# Tuning an antibody Fv against a stress-response A/B barrel protein

The target, a stress-response A/B barrel domain-containing protein: MLAHHVLFWLKADTTEEQQSAFRKGLESLQNIETVKHFHVGTPAPIERAVVDTTYTFSLVLFFEGMEGHDVYQVHDLHKAFLDEFRGLFEKVIIYDAN

The starting binder: VH: EVKLEESGGGLVQPGGSMKLSCAASGFKDNIPFMDWVRQSPEKGLEWVAEIQNIGEFDAIHYAESVKGRFTVSRDDSKSSVYLQMNSLRAEDTGIYYCSGRSMDYWGQGTLVTVSA VL: QVVLTQSPGIMSASPGEKVTITCSASSSVRSNYWFQQKPGTSPKLWIYSGSIRTSGVPARFRGSGSGTSYSLTISRMEAEDAATYYCQQWPYDSITFGGGTKLEIK

Co-folded model of the target and the binder:
Amino acid sequence: MLAHHVLFWLKADTTEEQQSAFRKGLESLQNIETVKHFHVGTPAPIERAVVDTTYTFSLVLFFEGMEGHDVYQVHDLHKAFLDEFRGLFEKVIIYDAN
Amino acid sequence: EVKLEESGGGLVQPGGSMKLSCAASGFKDNIPFMDWVRQSPEKGLEWVAEIQNIGEFDAIHYAESVKGRFTVSRDDSKSSVYLQMNSLRAEDTGIYYCSGRSMDYWGQGTLVTVSA
Amino acid sequence: QVVLTQSPGIMSASPGEKVTITCSASSSVRSNYWFQQKPGTSPKLWIYSGSIRTSGVPARFRGSGSGTSYSLTISRMEAEDAATYYCQQWPYDSITFGGGTKLEIK
Repeated sequence: MLAHHVLFWLKADTTEEQQSAFRKGLESLQNIETVKHFHVGTPAPIERAVVDTTYTFSLVLFFEGMEGHDVYQVHDLHKAFLDEFRGLFEKVIIYDAN
Repeated sequence: EVKLEESGGGLVQPGGSMKLSCAASGFKDNIPFMDWVRQSPEKGLEWVAEIQNIGEFDAIHYAESVKGRFTVSRDDSKSSVYLQMNSLRAEDTGIYYCSGRSMDYWGQGTLVTVSA
Repeated sequence: QVVLTQSPGIMSASPGEKVTITCSASSSVRSNYWFQQKPGTSPKLWIYSGSIRTSGVPARFRGSGSGTSYSLTISRMEAEDAATYYCQQWPYDSITFGGGTKLEIK
């Protein structure tokens, strides 16, 4: 099972309404047929030095393997998500684990 | 403070080649999108190419008018993006900007003149 | 490929006038961007993601619209607002600018 973990930092000027739309956009990615498990969240309210809470949203997708991830990467739903929301990105970090 | 600085422009004959550089400084984090945009009096702003740093591999996209002639590349160790331009034409003349993130950051531009 | 048509190409406005610049897309798009450019300077991102003003952009500027029709509105024209304005769209693997609208002060 491949875990694909994407952390999004959104621009400071992004409104609450646009962050809500962004979250709905992330949730729509679960509709890609190769996604086995899915989670979207925000930083848990934990104050410890080892816990990074600076991101805005966390996306975790699980695939059977790299083949499922490759389908996701070029899928029209993923492209549509980027078309709508790429203007909000401050920074993106990806952690992939097998 | 984030800064982008283009260099490498100048005069070149049709059919010639030129390489533009965009030096990025003041970035503490990766920039998800870096673009080349050119401008001429006749056409205004015209997107040329983009390199996306948002997946396992950099996705690179080109405007149809430059596809096959221009190549974008990135060197993270130098915080730089490049535009290799081959088979240059008169219509490639213009000011070339590099632009970063969601086009929040722009360099000052470098002039490319393609003239016989 | 999406084609963006801006209207008008050139316009003049007196101080205090309401100004509206339109951008029509050849097919439905998900978000719209506006750039301001003054002579001798680089473009500046002015409105992003349809309606968010970039930091430092006066509140008199408003972006609106959806689908194939977008507009940039200045509620009360100021002399410093004289510039060329470009709309832009970002389909995933392509980026398109409108032809620009030159806004002049009367």

H: and L: mark the binder's heavy and light chains, and target residues have no prefix. Numbering is sequential along each chain.

The site centers on a helical stretch from Lys79 to Leu88 and the following strand, with Lys11, Asp13, Gln18 and the Met66 to Gln73 helix also taking part. All structures and binding outcomes here are predicted rather than measured. Each variant is compared with the template, the best design so far.

## H:isoleucine 54 to lysine, H:serine 102 to glutamine, L:tyrosine 92 to arginine

Problem: H:Ile54 rests on Leu82, H:Ser102 hydrogen-bonds to Lys11 and the Arg86 and Gly87 backbone, and L:Tyr92 contacts Lys79, Leu82 and Asp83. Is binding preserved in this variant?

Solution: No, predicted binding is greatly reduced. No reliable complex emerges. Crowding or added positive charge may be responsible, but the mutations cannot be separated.

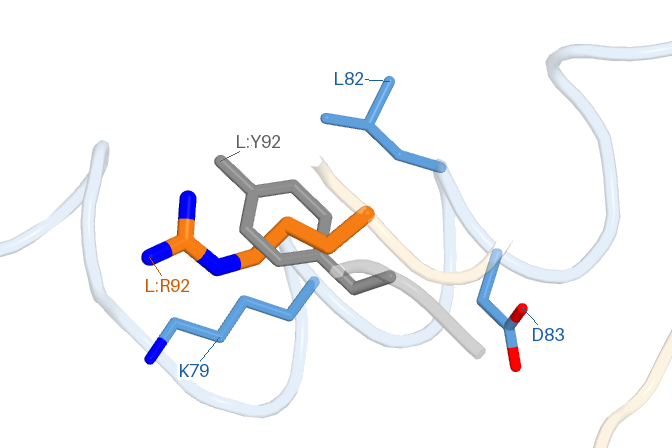
L:tyrosine 92 to arginine, with the old side chain gray, the new one orange, and target residues Lys79, Leu82 and Asp83 blue. In every panel, a dashed line is a polar contact in that particular model; the text goes by what most predictions agree on, which may be fewer bonds.

## L:tryptophan 90 to phenylalanine

Problem: L:Trp90 lies against Arg86 and Gly87. Is the phenylalanine version a better binder than the template?

Solution: No, they are predicted to be on par, and the template stays. L:Phe90 still meets Arg86, suggesting that a smaller ring suffices.

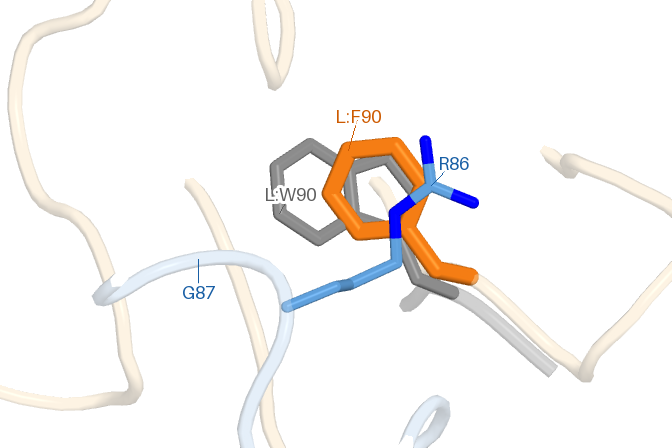
L:tryptophan 90 to phenylalanine, beside Arg86 and Gly87.

## H:phenylalanine 33 to tryptophan

Problem: H:Phe33 sits against Arg86 and Phe89. Is this mutation expected to enhance or reduce affinity?

Solution: It is expected to reduce affinity sharply. The binder cannot be placed with confidence, perhaps because this template accommodates the larger ring poorly.

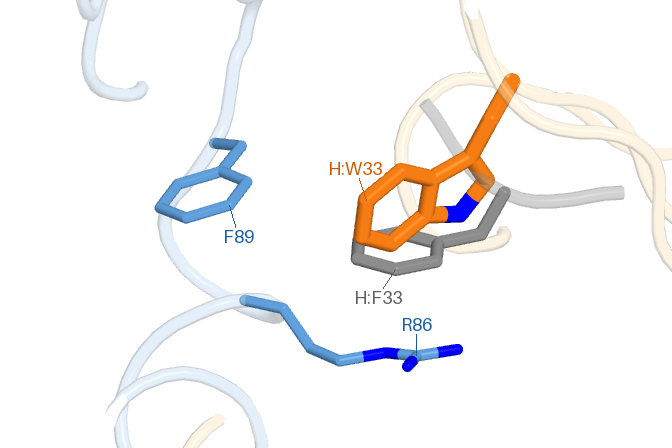
H:phenylalanine 33 to tryptophan, beside Arg86 and Phe89.

## H:asparagine 30 to valine, H:glutamate 50 to tryptophan, L:threonine 54 to histidine

Problem: H:Asn30 hydrogen-bonds to the Val92 backbone, H:Glu50 forms a salt bridge with Arg86, and L:Thr54 grazes Asp13. We need a binder at least as good as the template. Does this variant clear that bar?

Solution: No, it is predicted to fall far short. Without a dependable structure, replacing Arg86's charge partner with a bulky ring is only one possible cause.

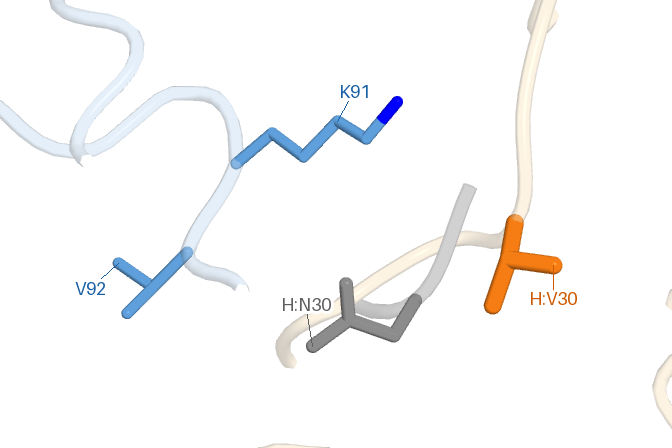
H:asparagine 30 to valine, beside Lys91 and Val92.

## H:phenylalanine 33 to tryptophan, H:glutamine 52 to proline

Problem: H:Phe33 contacts Arg86 and Phe89, while H:Gln52 just brushes Arg86. Could these mutations cost the binder some grip?

Solution: Yes, the predicted grip loosens greatly, and no clear binding arrangement appears. The tryptophan does similar harm alone, so the proline's share is unknown.

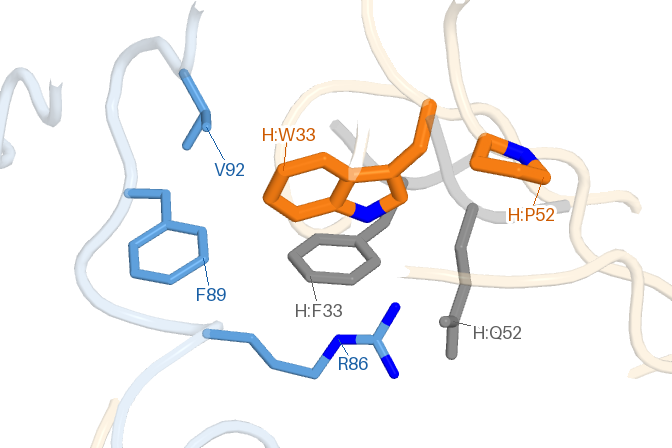
H:phenylalanine 33 to tryptophan and H:glutamine 52 to proline, with Arg86, Phe89 and Val92.

## H:serine 102 to tryptophan, L:arginine 30 to histidine, L:proline 91 to tyrosine

Problem: H:Ser102 hydrogen-bonds to Lys11, Arg86 and Gly87. L:Arg30 lies along Ala80 and Asp83 and pairs with Glu84, while L:Pro91 grazes Asp83. Is binding preserved?

Solution: No, computed binding is much reduced, with no trustworthy pose. Both variants that enlarge H:Ser102 fare badly, hinting at limited room by the target backbone, though neither isolates that mutation.

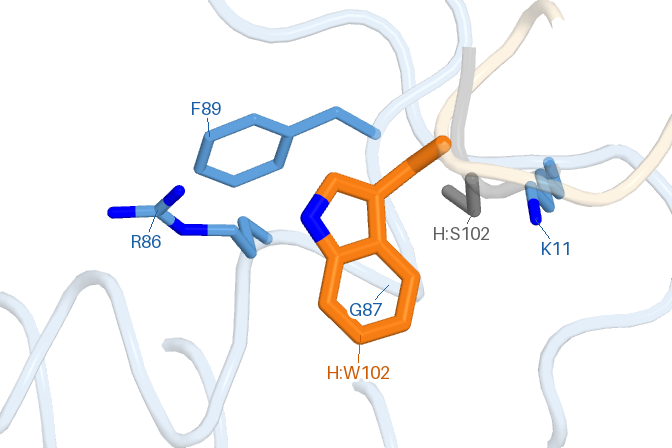
H:serine 102 to tryptophan, with Lys11, Arg86, Gly87 and Phe89.

## L:arginine 30 to tyrosine, L:tryptophan 90 to phenylalanine, L:proline 91 to arginine

Problem: L:Arg30 forms a salt bridge with Glu84, L:Trp90 covers Arg86 and Gly87, and L:Pro91 hardly reaches Asp83. Is this version a better binder?

Solution: Yes, it is predicted to be better and becomes the template. L:Tyr30 lies on Asp83 and Glu84 without the salt bridge, and L:Phe90 keeps both contacts. L:Arg91 gains a salt bridge to Asp83, and its backbone hydrogen-bonds to Arg86. Elsewhere, H:Pro32 meets Glu90 and Lys91, and L:Ser49 bonds to Gln18. Since L:Phe90 alone is neutral, the gain probably involves one or both of the other mutations.

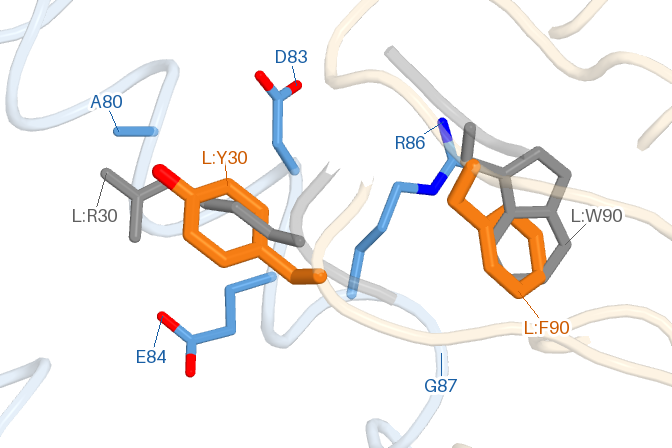
L:arginine 30 to tyrosine and L:tryptophan 90 to phenylalanine, with Ala80, Asp83, Glu84, Arg86 and Gly87.

## H:glutamate 50 to valine

Problem: H:Glu50 pairs with Arg86. Is valine expected to enhance or reduce affinity?

Solution: It is expected to reduce it. H:Val50 scarcely reaches Arg86, and L:Arg91 loses its backbone bond there. H:Asp35 picks up a salt bridge to Arg86, but apparently cannot make up for the missing acid.

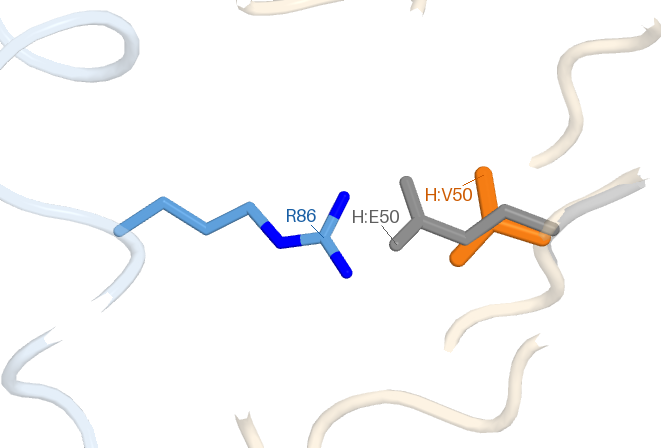
H:glutamate 50 to valine, beside Arg86.

## H:aspartate 104 to tryptophan, L:serine 31 to arginine, L:isoleucine 95 to leucine

Problem: H:Asp104 forms a salt bridge with Lys11, L:Ser31 skims Glu84, and L:Ile95 rests on Arg86. Does this variant at least match the template?

Solution: No, it falls far short in the prediction, and its placement is uncertain. Losing Lys11's partner or adding bulk could each contribute.

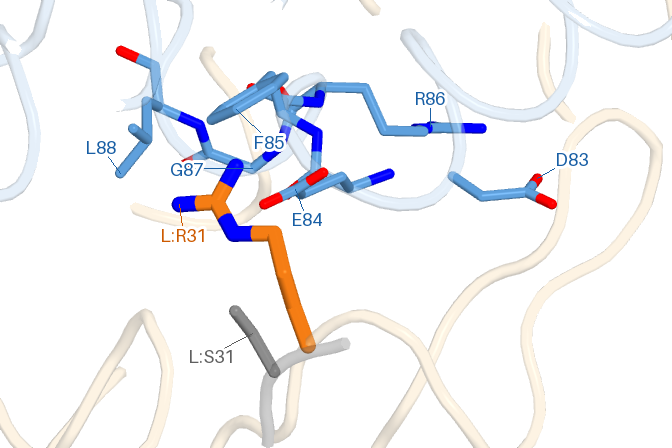
L:serine 31 to arginine, laid onto the earlier design's pose, with Asp83 through Leu88.

## H:isoleucine 54 to serine, L:isoleucine 52 to leucine, L:serine 55 to alanine

Problem: H:Ile54 contacts Leu82 and Val92. L:Ile52 meets Asp13, Thr15 and Gln18, and L:Ser55 brushes Asp13. Could these mutations cost some grip?

Solution: Yes, the modelled grip loosens. H:Ser54 makes no lasting contact, L:Leu52 keeps only Thr15 and Gln18, and L:Ala55 still brushes Asp13. Lost packing on either chain is a plausible cause.

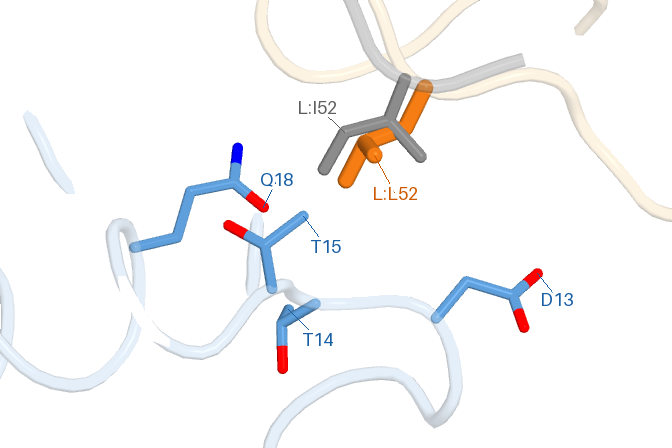
L:isoleucine 52 to leucine, with Asp13, Thr14, Thr15 and Gln18.

## L:isoleucine 52 to leucine, L:serine 55 to asparagine

Problem: L:Ile52 fits against Asp13, Thr15 and Gln18, while L:Ser55 grazes Asp13. Is binding preserved?

Solution: No, predicted binding is reduced. L:Leu52 only skims that patch, and L:Asn55 has no stable contact. Both leucine variants lose ground, so isoleucine's branching may fit better, although leucine is never tested alone.

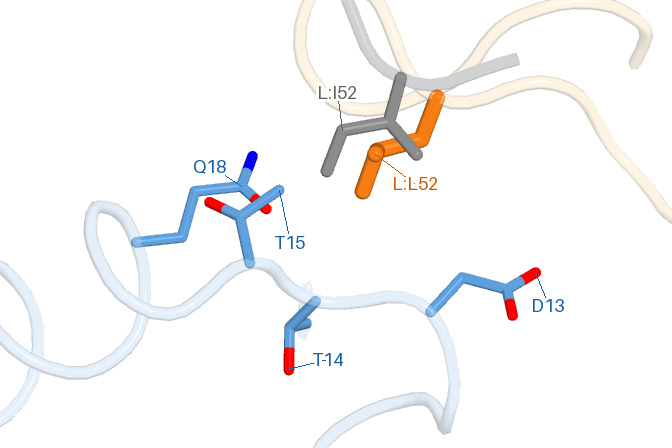
L:isoleucine 52 to leucine, near Asp13 through Thr15 and Gln18.

## H:asparagine 53 to isoleucine

Problem: H:Asn53 makes no consistent contact with the target. Is the isoleucine version a better binder?

Solution: Yes, it is computed to be better and becomes the template. H:Ile53 makes no lasting contact either, and contacts from H:Pro32 to Lys91, L:Tyr48 to Asp13 and L:Ser49 to Gln18 disappear. The contacts do not explain the gain.

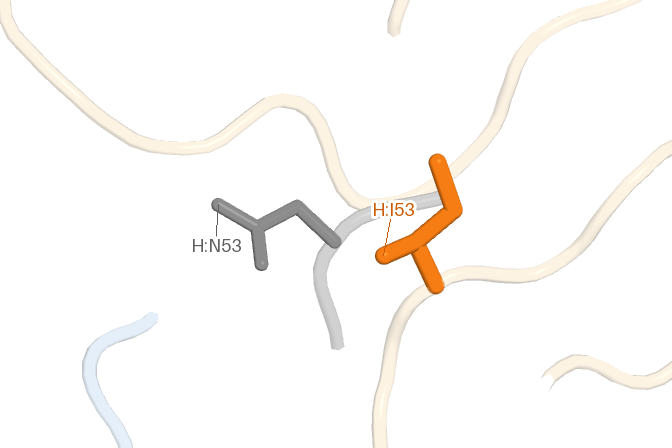
H:asparagine 53 to isoleucine, with no target residue close enough to draw.

## H:phenylalanine 57 to tyrosine, L:tyrosine 33 to leucine

Problem: H:Phe57 lies on Asp70, Gln73 and Val74. L:Tyr33 covers Gly87 and hydrogen-bonds to its backbone. Is this pair expected to enhance or reduce affinity?

Solution: It is expected to reduce it. H:Tyr57 shifts its packing to Met66, while L:Leu33 loses hold of Gly87. Glycine leaves its backbone accessible to a ring and hydroxyl, so removing that tyrosine may be costly, though either mutation could contribute.

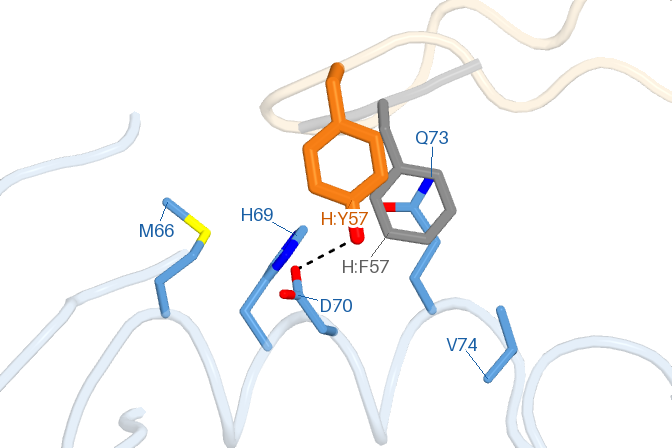
H:phenylalanine 57 to tyrosine, with Met66, His69, Asp70, Gln73 and Val74.

## H:phenylalanine 57 to proline, L:tyrosine 92 to asparagine

Problem: H:Phe57 contacts Asp70, Gln73 and Val74, and its backbone hydrogen-bonds to Gln73. The L:Tyr92 backbone bonds to Asp83. Does this variant clear the bar set by the template?

Solution: Yes, it is predicted to surpass it and becomes the template. H:Pro57 and L:Asn92 keep both backbone bonds, so the aromatic rings seem dispensable. Proline may stiffen its loop, but neither mutation can be credited alone.

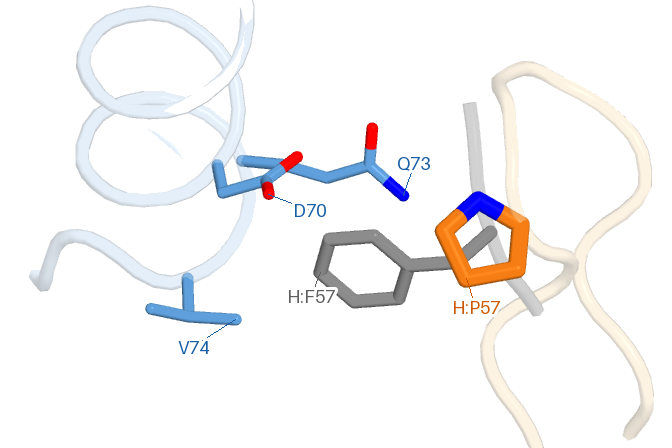
H:phenylalanine 57 to proline, with Asp70, Gln73 and Val74.

## H:phenylalanine 33 to tryptophan, H:glutamate 56 to tyrosine, L:isoleucine 52 to asparagine

Problem: H:Phe33 meets Arg86 and Phe89, H:Glu56 skims the Met66 to Gln73 helix, and L:Ile52 rests on Gln18. Could these mutations cost some grip?

Solution: Yes, the predicted grip loosens. H:Trp33 now finds room and adds Leu82, H:Tyr56 stays peripheral, and L:Asn52 hydrogen-bonds to Gln18 and the Asp13 backbone. These contacts leave the loss unexplained, though every variant carrying H:Trp33 fares worse.

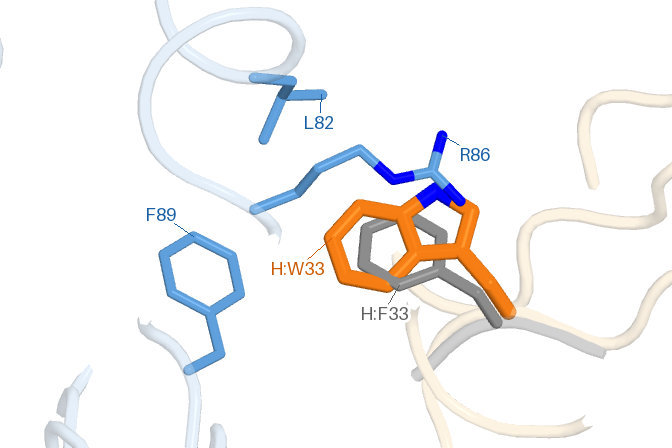
H:phenylalanine 33 to tryptophan, with Leu82, Arg86 and Phe89.

## The resulting design

The best design overall: VH: EVKLEESGGGLVQPGGSMKLSCAASGFKDNIPFMDWVRQSPEKGLEWVAEIQIIGEPDAIHYAESVKGRFTVSRDDSKSSVYLQMNSLRAEDTGIYYCSGRSMDYWGQGTLVTVSA VL: QVVLTQSPGIMSASPGEKVTITCSASSSVYSNYWFQQKPGTSPKLWIYSGSIRTSGVPARFRGSGSGTSYSLTISRMEAEDAATYYCQQFRNDSITFGGGTKLEIK

It carries H:Ile53, H:Pro57, L:Tyr30, L:Phe90, L:Arg91 and L:Asn92. It is predicted to bind far better than the starting binder, with a confidently modelled interface.

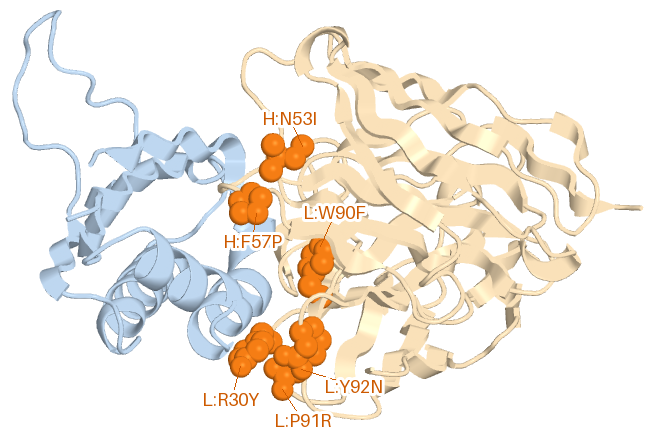
The final complex, with the target pale blue, the binder pale orange, and side chains that differ from the start as orange spheres.

## What this target wants

The predictions favor surrounding Arg86 with acids, H:Glu50 and H:Asp35, and aromatic rings, H:Phe33 and L:Phe90. Nearby, small H:Ser102 and aromatic L:Tyr33 hydrogen-bond to the target backbone. Complementary charges extend the interface: H:Asp29 with Lys91, H:Arg101 with Glu90, H:Asp104 with Lys11, and L:Asp93 with Lys79.

They also favor keeping branched H:Ile54 on Leu82 and L:Ile52 on Gln18. L:Tyr30 and L:Arg91 arrive in a favorable combination by Asp83 and Glu84, although the arginine's salt bridge is not among the final contacts. H:Pro57 and L:Asn92 bond through their backbones and appear to need no large side chain, while H:Ile53 helps without steady contact.

The predictions argue against removing the H:Glu50 charge or placing tryptophan at H:33. Less certainly, because those mutations come in groups, they discourage enlarging H:Ser102 or replacing H:Asp104, H:Ile54, L:Tyr33 or L:Ile52.